Fitting a nanobody to an NHL repeat protein

A site made mostly of loops, where aromatic rings lie among polar and charged groups, poses two problems at once. A binder has to cover the rings closely enough to displace water, and it has to supply partners for any polar atoms it buries along the way. The target here, an NHL repeat-containing protein from Rotaria sp. Silwood1, offers such a surface, and the binder is a nanobody of 113 residues.

The target sequence, which may be one domain of the protein: MSDAVYVADTWNNRIQKWSKNAQEGITVAGSSNGSYGYDAALLNNPVDIFVDTETGVLYIADTYNRRIQRWLPGALKGDTIVGGFDNDNPNTQMMIPVALTFDSEGNLFVTDINNHRVQKFALIDNTTCSSTSTGTLNILF

The starting nanobody: QVQLVESGGGLVQPGRSLRLSCAASGYTISGDQAAWYRQAPGKQRELVASINFLGQTYYADSVKGRFTISRDNGKNTVYLQMNSLKPEDTAVYYCNVGLLNYWGQGTQVTVSS

Predicted structure:
């Protein structure tokens, strides 16, 4: 993997990639002009990302859209892997994700500020498969 | 304690206009994102319009060109101007503010001849 840096450009509703020695970033998720939106090609106040350094896949806390989005390298839109306004899972409905990470086994952990907890999701992870949460671990602060 | 109070709903004929207001107390809305949602009987709550702290706006396709969201920071109030109302706009309209997900109790809009 190159030494690229990925930044959640929250107020411009996009994720930018800065390659080593780059003079400007490249928009890799969301809109380059900073527009926000609710569809799969746009982000709304994204505050955290995780990059799978082996595959280049992005995982984004798309906070005001109440979802975690996954973006494959070069994709023009993402997939919602957790949450969203129209999901019917009671553990993720109306979730407000503000942080995410993965453990060494590939489990996704999401900080959900609306429910004051960290949720754990098991993902079947490979570079070409879409996956969704299969479990939740609730830790109240 | 934060309160959001919606007002301005009512019964109107198709083609008429209404202006909804969402007055906030205990929370300053100018630094956050505000939105209007609606819920018709038997349906999921859906986003209608939003305005962020920079003043950028978003509208659902079903209301574009007919509805306008605005904010008066001096009155700590968010508005929804609804023009050219249709029967399918009949719903309870809810104000939603902020990262901390504050909601009002809703105001009924009924569009019927």
């Amino acid at each position: 993997m190159s030494d690229a840096v990925y930044v959640a450009d929250t107020w411009n509703n996009r994720i930018q990639k800065w390659s080593k020695n780059a003079q400007e970033g490249i928009t890799v998720a969301g809109s380059s002009n900073g527009s926000y939106g609710y569809d799969a090609a746009l982000l709304n106040n994204p505050v955290d990302i995780f990059v799978d350094t082996e595959t280049g896949v992005l995982y984004i806390a798309d906070t005001y859209n109440r979802r975690i989005q996954r973006w494959l390298p070069g994709a023009l839109k993402g997939d919602t892997i957790v949450g969203g306004f129209d999901n019917d899972n009671p553990n993720t409905q109306m979730m407000i994700p503000v942080a995410l990470t993965f453990d060494s086994e590939g489990n996704l952990f999401v900080t959900d500020i609306n429910n004051h907890r960290v949720q754990k999701f098991a993902l079947i992870d490979n570079t070409t498969c879409s996956s969704t949460s299969t479990g939740t671990l609730n830790i109240l602060f | 304690q934060v309160q959001l109070v919606e007002s301005g709903g009512g019964l109107v004929q198709p083609g008429r206009s209404l202006r909804l207001s969402c007055a906030a107390s205990g929370y300053t809305i100018s630094g956050d994102q505000a939105a209007w949602y609606r819920q018709a009987p038997g349906k999921q709550r859906e986003l209608v319009a939003s305005i962020n702290f920079l003043g950028q706006t978003y509208y659902a396709d079903s209301v574009k060109g007919r509805f306008t969201i605005s904010r008066d920071n001096g009155k700590n109030t968010v508005y929804l101007q609804m023009n050219s109302l249709k029967p399918e706009d009949t719903a309870v309209y809810y104000c939603n503010v902020g990262l901390l997900n504050y909601w009002g109790q809703g105001t009924q809009v009924t569009v019927s001849s």

All structures and outcomes here are computed, so each change in binding is a prediction rather than a measurement. Every round makes one or more substitutions in the best design so far and is compared with it. CDR1, CDR2 and CDR3 are the nanobody's variable loops, and the framework is the scaffold beneath them. The starting design cannot be placed on the target with confidence.

Round 1 substitutes L to M at position 54 in CDR2 and L to R at position 100 in CDR3, and predicted affinity falls. One leucine becomes more flexible and the other becomes charged. Neither design has a reliable placement, so contacts cannot explain the loss, and neither substitution can be singled out.

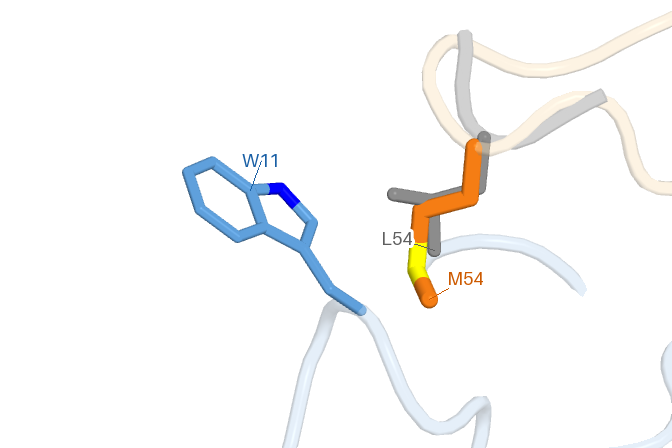
L to M at position 54 is shown with target W11, with the old side chain gray, the new one orange and the target blue. Throughout, dashed lines are the polar contacts of just the one model drawn; the text counts only contacts that most of the models share.

Round 2 tries S to F at position 50 in CDR2. Predicted affinity falls. A small hydroxyl side chain gives way to a bulky ring, but the binding geometry is too uncertain to say what either one touches.

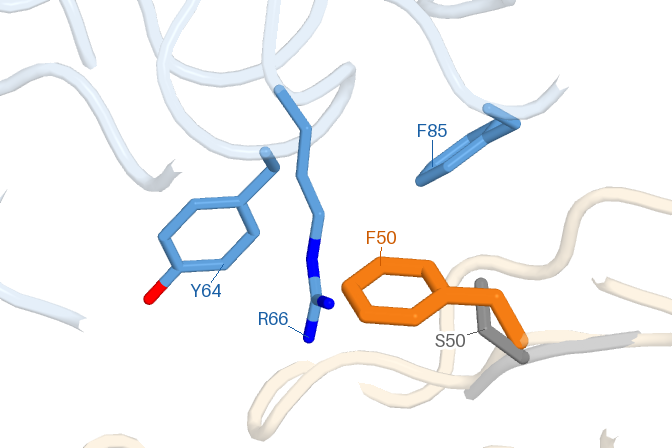
S to F at position 50 is shown with target Y64, R66 and F85, with the old binder laid onto the new pose.

Round 3 combines S to R at position 50, L to D at position 54 and L to W at position 99, and predicted affinity drops. Two new charges in CDR2 and a large ring in CDR3 still leave the nanobody without a trustworthy position, so the cause is unknown.

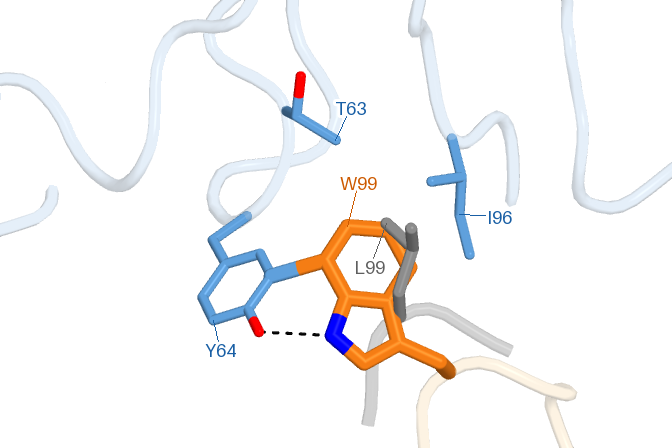
L to W at position 99 is shown with target T63, Y64 and I96.

In round 4, D to S at position 32 lowers predicted affinity. CDR1 loses a negative charge, with no dependable contacts to interpret before or after. The starting sequence remains the best design so far.

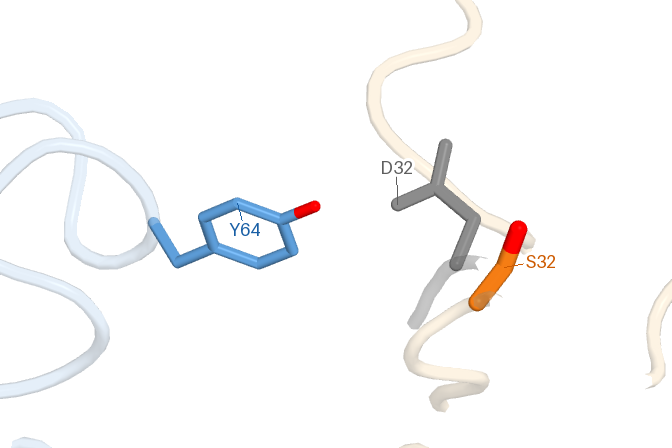
D to S at position 32 is shown with target Y64.

Round 5 substitutes G to P at position 98 in CDR3, and predicted affinity rises. The nanobody now takes a well-defined position, in which P98 rests against target Y64 and makes a backbone hydrogen bond to target R66. Glycine allows many backbone shapes and proline very few, so the substitution may hold CDR3 in a shape that suits the site. Proline's ring is also a good surface for a tyrosine to lie against. P98 is carried forward.

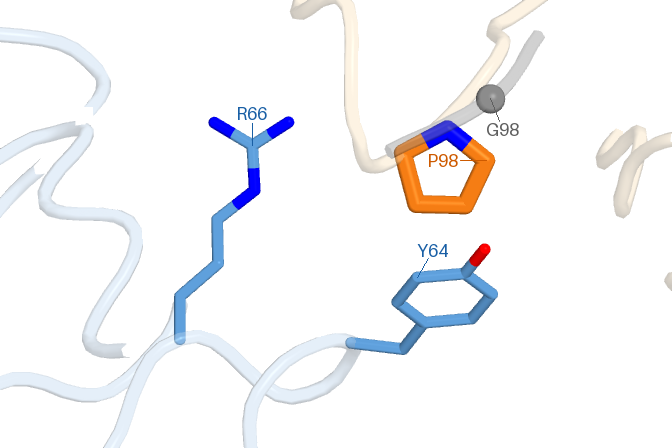
G to P at position 98 is shown with target Y64 and R66, with the old binder laid onto the new pose.

With L to K at position 99 in round 6, predicted affinity falls sharply. The CDR3 leucine lies against target Y64, whereas the lysine variant has no reliable placement. In this background, putting a charge on a nonpolar contact appears costly, perhaps because the site already carries the positive charge of target R66.

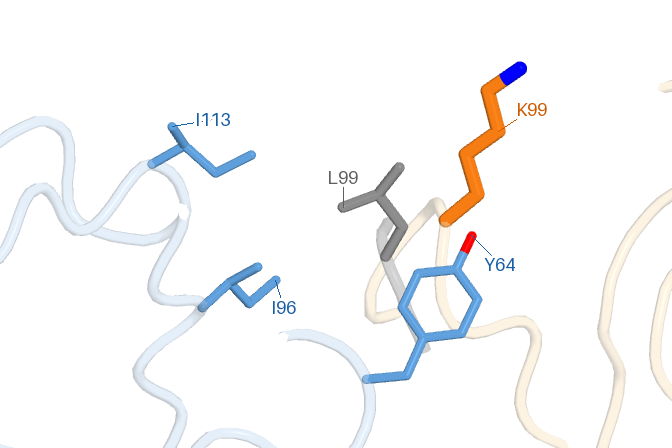
L to K at position 99 is shown with target Y64, I96 and I113, with the variant laid onto the earlier pose.

Round 7 brings together L to N at position 54, N to E at position 96 and L to K at position 99. Predicted affinity rises. In CDR2, L54 only grazes target W11, and N54 has no lasting contact. In CDR3, N96 hardly reaches target R66, while the longer, negatively charged E96 forms a salt bridge with it. Binder K99 lies against target Y64 as the leucine did, which lysine's hydrocarbon stem allows. Elsewhere, binder N101 gains contact with target I96, and binder P98 loses its backbone hydrogen bond to target R66.

The salt bridge is a plausible source of the gain, and its acid may offset the lysine's charge, but no variant isolates it. A substitution that is harmful alone can evidently belong to a favorable combination. All three are kept.

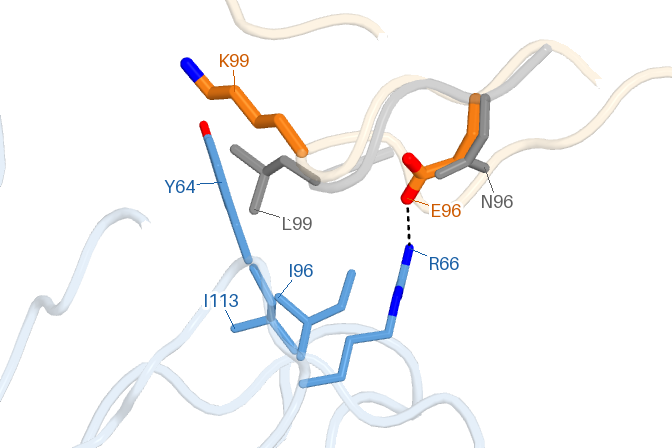
L to K at position 99 and N to E at position 96 are shown with target Y64, R66, I96 and I113.

Round 8 substitutes F to I at position 53, Y to F at position 58 and N to Y at position 101, and predicted affinity falls steeply. Beforehand, F53 in CDR2 meets target W11, and Y58 in the same loop covers target Y36, G37 and Y38. In CDR3, N101 hydrogen bonds to target R66 and N114 and touches target I96. The variant cannot be placed confidently. It loses a ring, loses a hydroxyl and swaps a compact amide for a bulky aromatic, and any of these could be responsible.

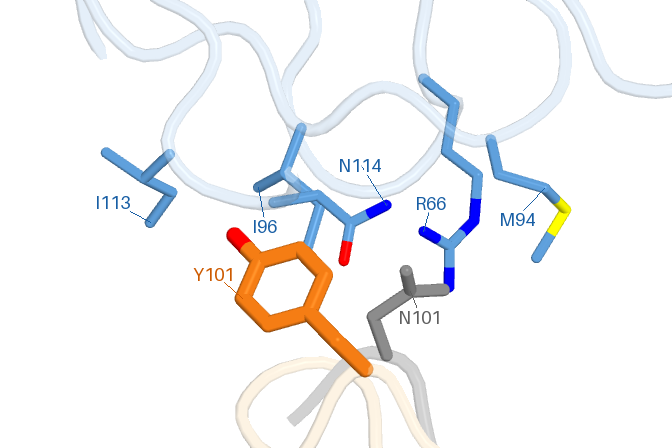
N to Y at position 101 is shown with target R66, M94, I96, I113 and N114, with the variant laid onto the earlier pose.

In round 9, A to V at position 34 in CDR1 raises predicted affinity. Neither residue makes persistent contact with the target, and binder D32 loses a hydrogen bond to target Y64, so the contacts do not explain the gain. Valine might improve packing within the nanobody itself. V34 joins the best design so far.

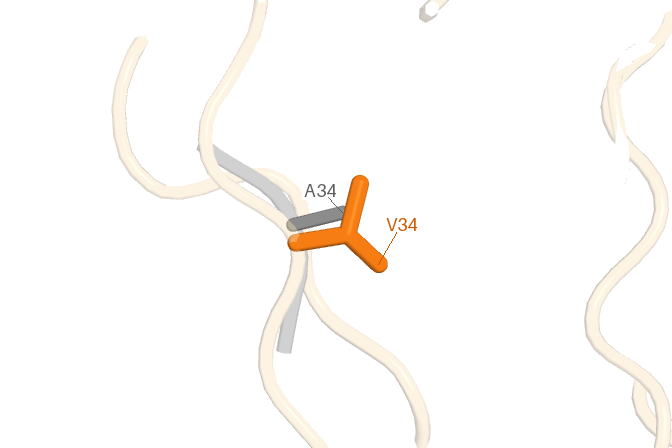
A to V at position 34 is shown, with no target residue close enough to draw.

Round 10 pairs F to Y at position 53 with L to Y at position 100, and predicted affinity goes up. Binder Y53 keeps the aromatic contact with target W11 while adding a hydroxyl. Binder L100 has no consistent partner, whereas Y100 brushes target I96 and N114. Tyrosine may suit such a mix of nonpolar and polar neighbors, but the contacts change little and the credit cannot be divided. Both substitutions are carried forward.

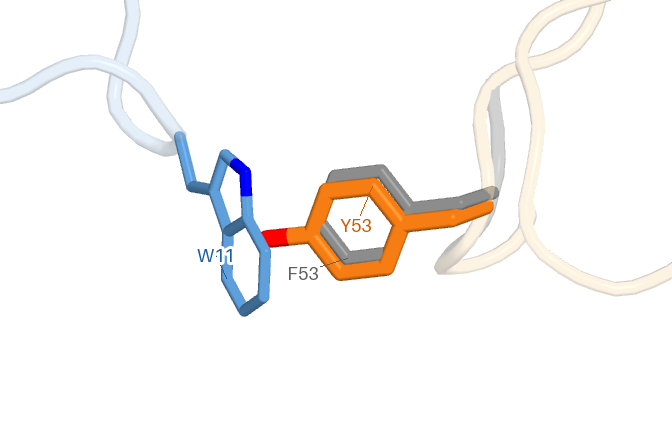
F to Y at position 53 is shown with target W11.

Round 11 tries P to S at position 98, and predicted affinity falls. Serine still touches target Y64 and even restores the backbone hydrogen bond to target R66, though binder N101 loses its packing against target N114. Proline has now outperformed both glycine and serine, which suggests that its rigid ring matters more than that hydrogen bond.

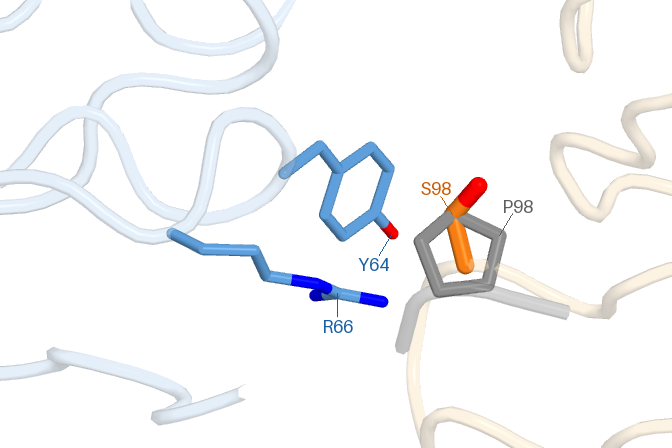
P to S at position 98 is shown with target Y64 and R66.

In round 12, Y to Q at position 58 brings predicted affinity down. The tyrosine spans target Y36, G37 and Y38 and makes a backbone hydrogen bond to Y36. Glutamine reaches both target tyrosines and bonds to the backbone of Y36, but loses G37. A broad ring probably covers this loop better than a narrow, flexible chain.

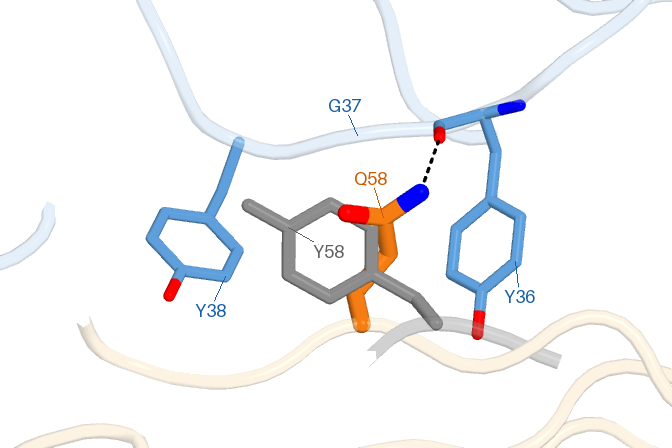
Y to Q at position 58 is shown with target Y36, G37 and Y38.

Round 13 substitutes Q to Y at position 56 in CDR2. The fall in predicted affinity is large. Glutamine lies along target Y36 and makes a backbone hydrogen bond to it, while the variant's placement becomes uncertain. The stiff ring may not fit where a slender side chain does.

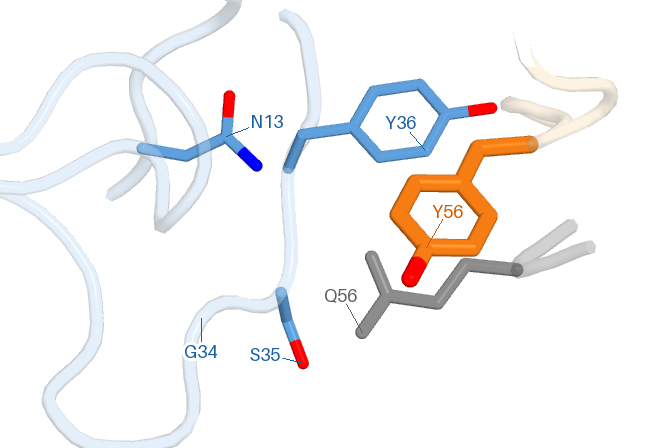
Q to Y at position 56 is shown with target N13, G34, S35 and Y36.

With N to G at position 101 in round 14, predicted affinity holds about level. Asparagine hydrogen bonds to target R66 and sits against target M94 and N114, while glycine only skims target R66 and I96. The amide's contacts may do little more than repay the cost of taking it out of water. With no gain, N101 stays.

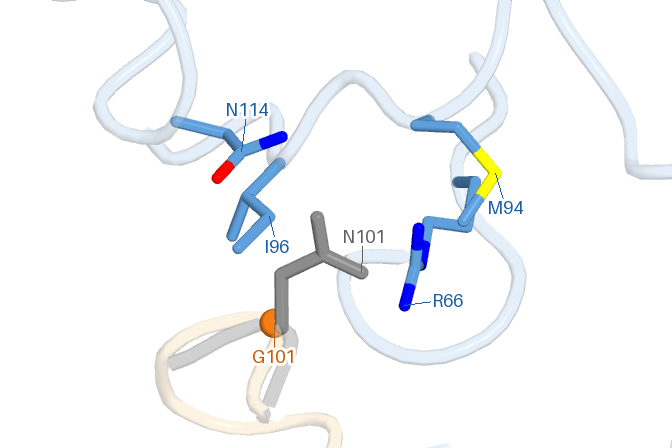
N to G at position 101 is shown with target R66, M94, I96 and N114.

Round 15 tests Q to N at position 56, and predicted affinity declines. The backbone hydrogen bond to target Y36 survives, but the side chain, one carbon shorter, no longer rests on that residue. Together with the tyrosine result, this suggests that the position needs reach without bulk.

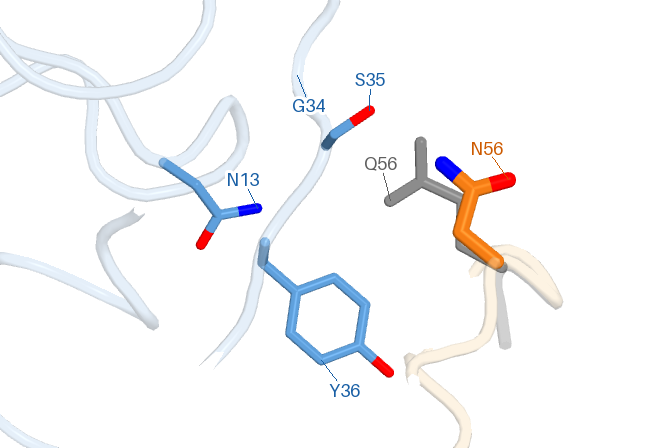
Q to N at position 56 is shown with target N13, G34, S35 and Y36.

In round 16, Y to T at position 58 lowers predicted affinity. Threonine touches target Y36 but leaves G37 and Y38. Binder Q33 and S50 lose their hydrogen bonds to target Y38, and binder K99 comes away from target Y64. New hydrogen bonds, from binder Q44 to the backbone of target N87 and a backbone bond from binder N52 to target Y36, apparently do not compensate. The tyrosine ring may therefore help seat other parts of the interface.

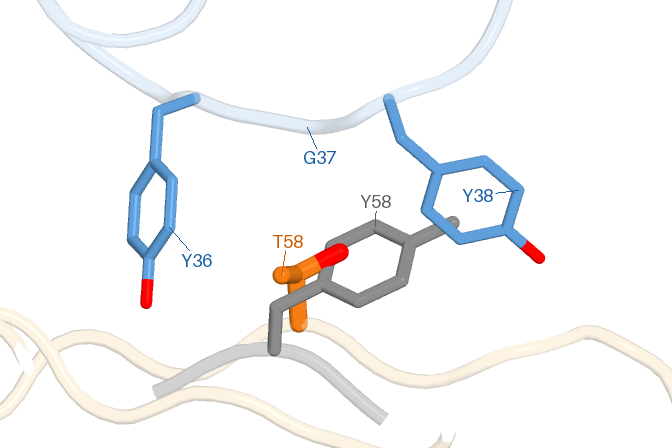
Y to T at position 58 is shown with target Y36, G37 and Y38.

Round 17 applies S to F at position 50 to the best design so far, and predicted affinity plunges. Serine hydrogen bonds to target Y36 and Y38 and also makes a backbone bond to Y36. In the variant the nanobody sits differently, with phenylalanine against target R66, M94 and I96. The ring has no hydroxyl and is probably too large for serine's place, so its new contacts seem to reflect displacement. It is disfavored in round 2 as well.

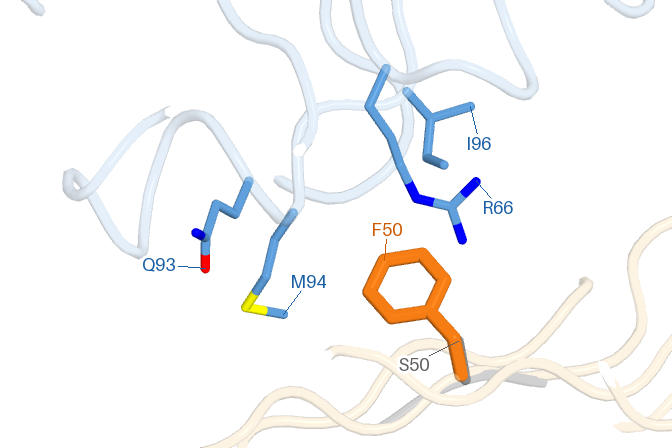
S to F at position 50 is shown with target R66, Q93, M94 and I96, with the old binder laid onto the new pose.

The best design overall comes from round 10, with predicted affinity far above that of the start. It carries V34, Y53, N54, E96, P98, K99 and Y100.

Its sequence: QVQLVESGGGLVQPGRSLRLSCAASGYTISGDQVAWYRQAPGKQRELVASINYNGQTYYADSVKGRFTISRDNGKNTVYLQMNSLKPEDTAVYYCEVPKYNYWGQGTQVTVSS

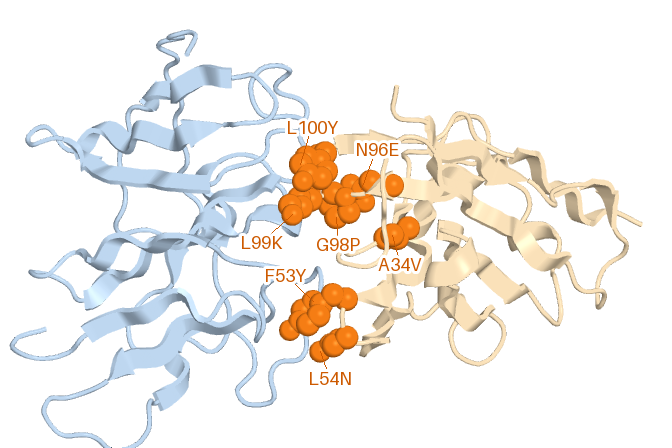
The whole final complex is shown with the target pale blue, the binder pale orange and the side chains that differ from the start as orange spheres.

At the target loop from Y36 to Y38, the predictions favor a close fit from CDR2: a small hydrogen-bonding serine at position 50, a long, slender glutamine at 56 and a broad tyrosine at 58. Binder Q33 and N52 also meet this loop, and an aromatic ring at binder position 53 meets target W11.

Around target Y64 and R66, they favor a rigid proline at binder position 98 and a combination that includes an acid at 96. Lysine at 99 is accepted alongside E96 and N54, but not on its own. Valine at 34 helps without a steady contact, whereas the side chain at 101 appears dispensable. Framework residues complete the modelled interface, though no round tests them: binder Y37, R45 and W103 lie against target F85, and binder L47 against target Y38.

The predictions argue against bulky rings at binder positions 50 and 56, a shorter side chain at 56, loss of the ring at 58, a more flexible backbone at 98 and a positive charge added alone at 99.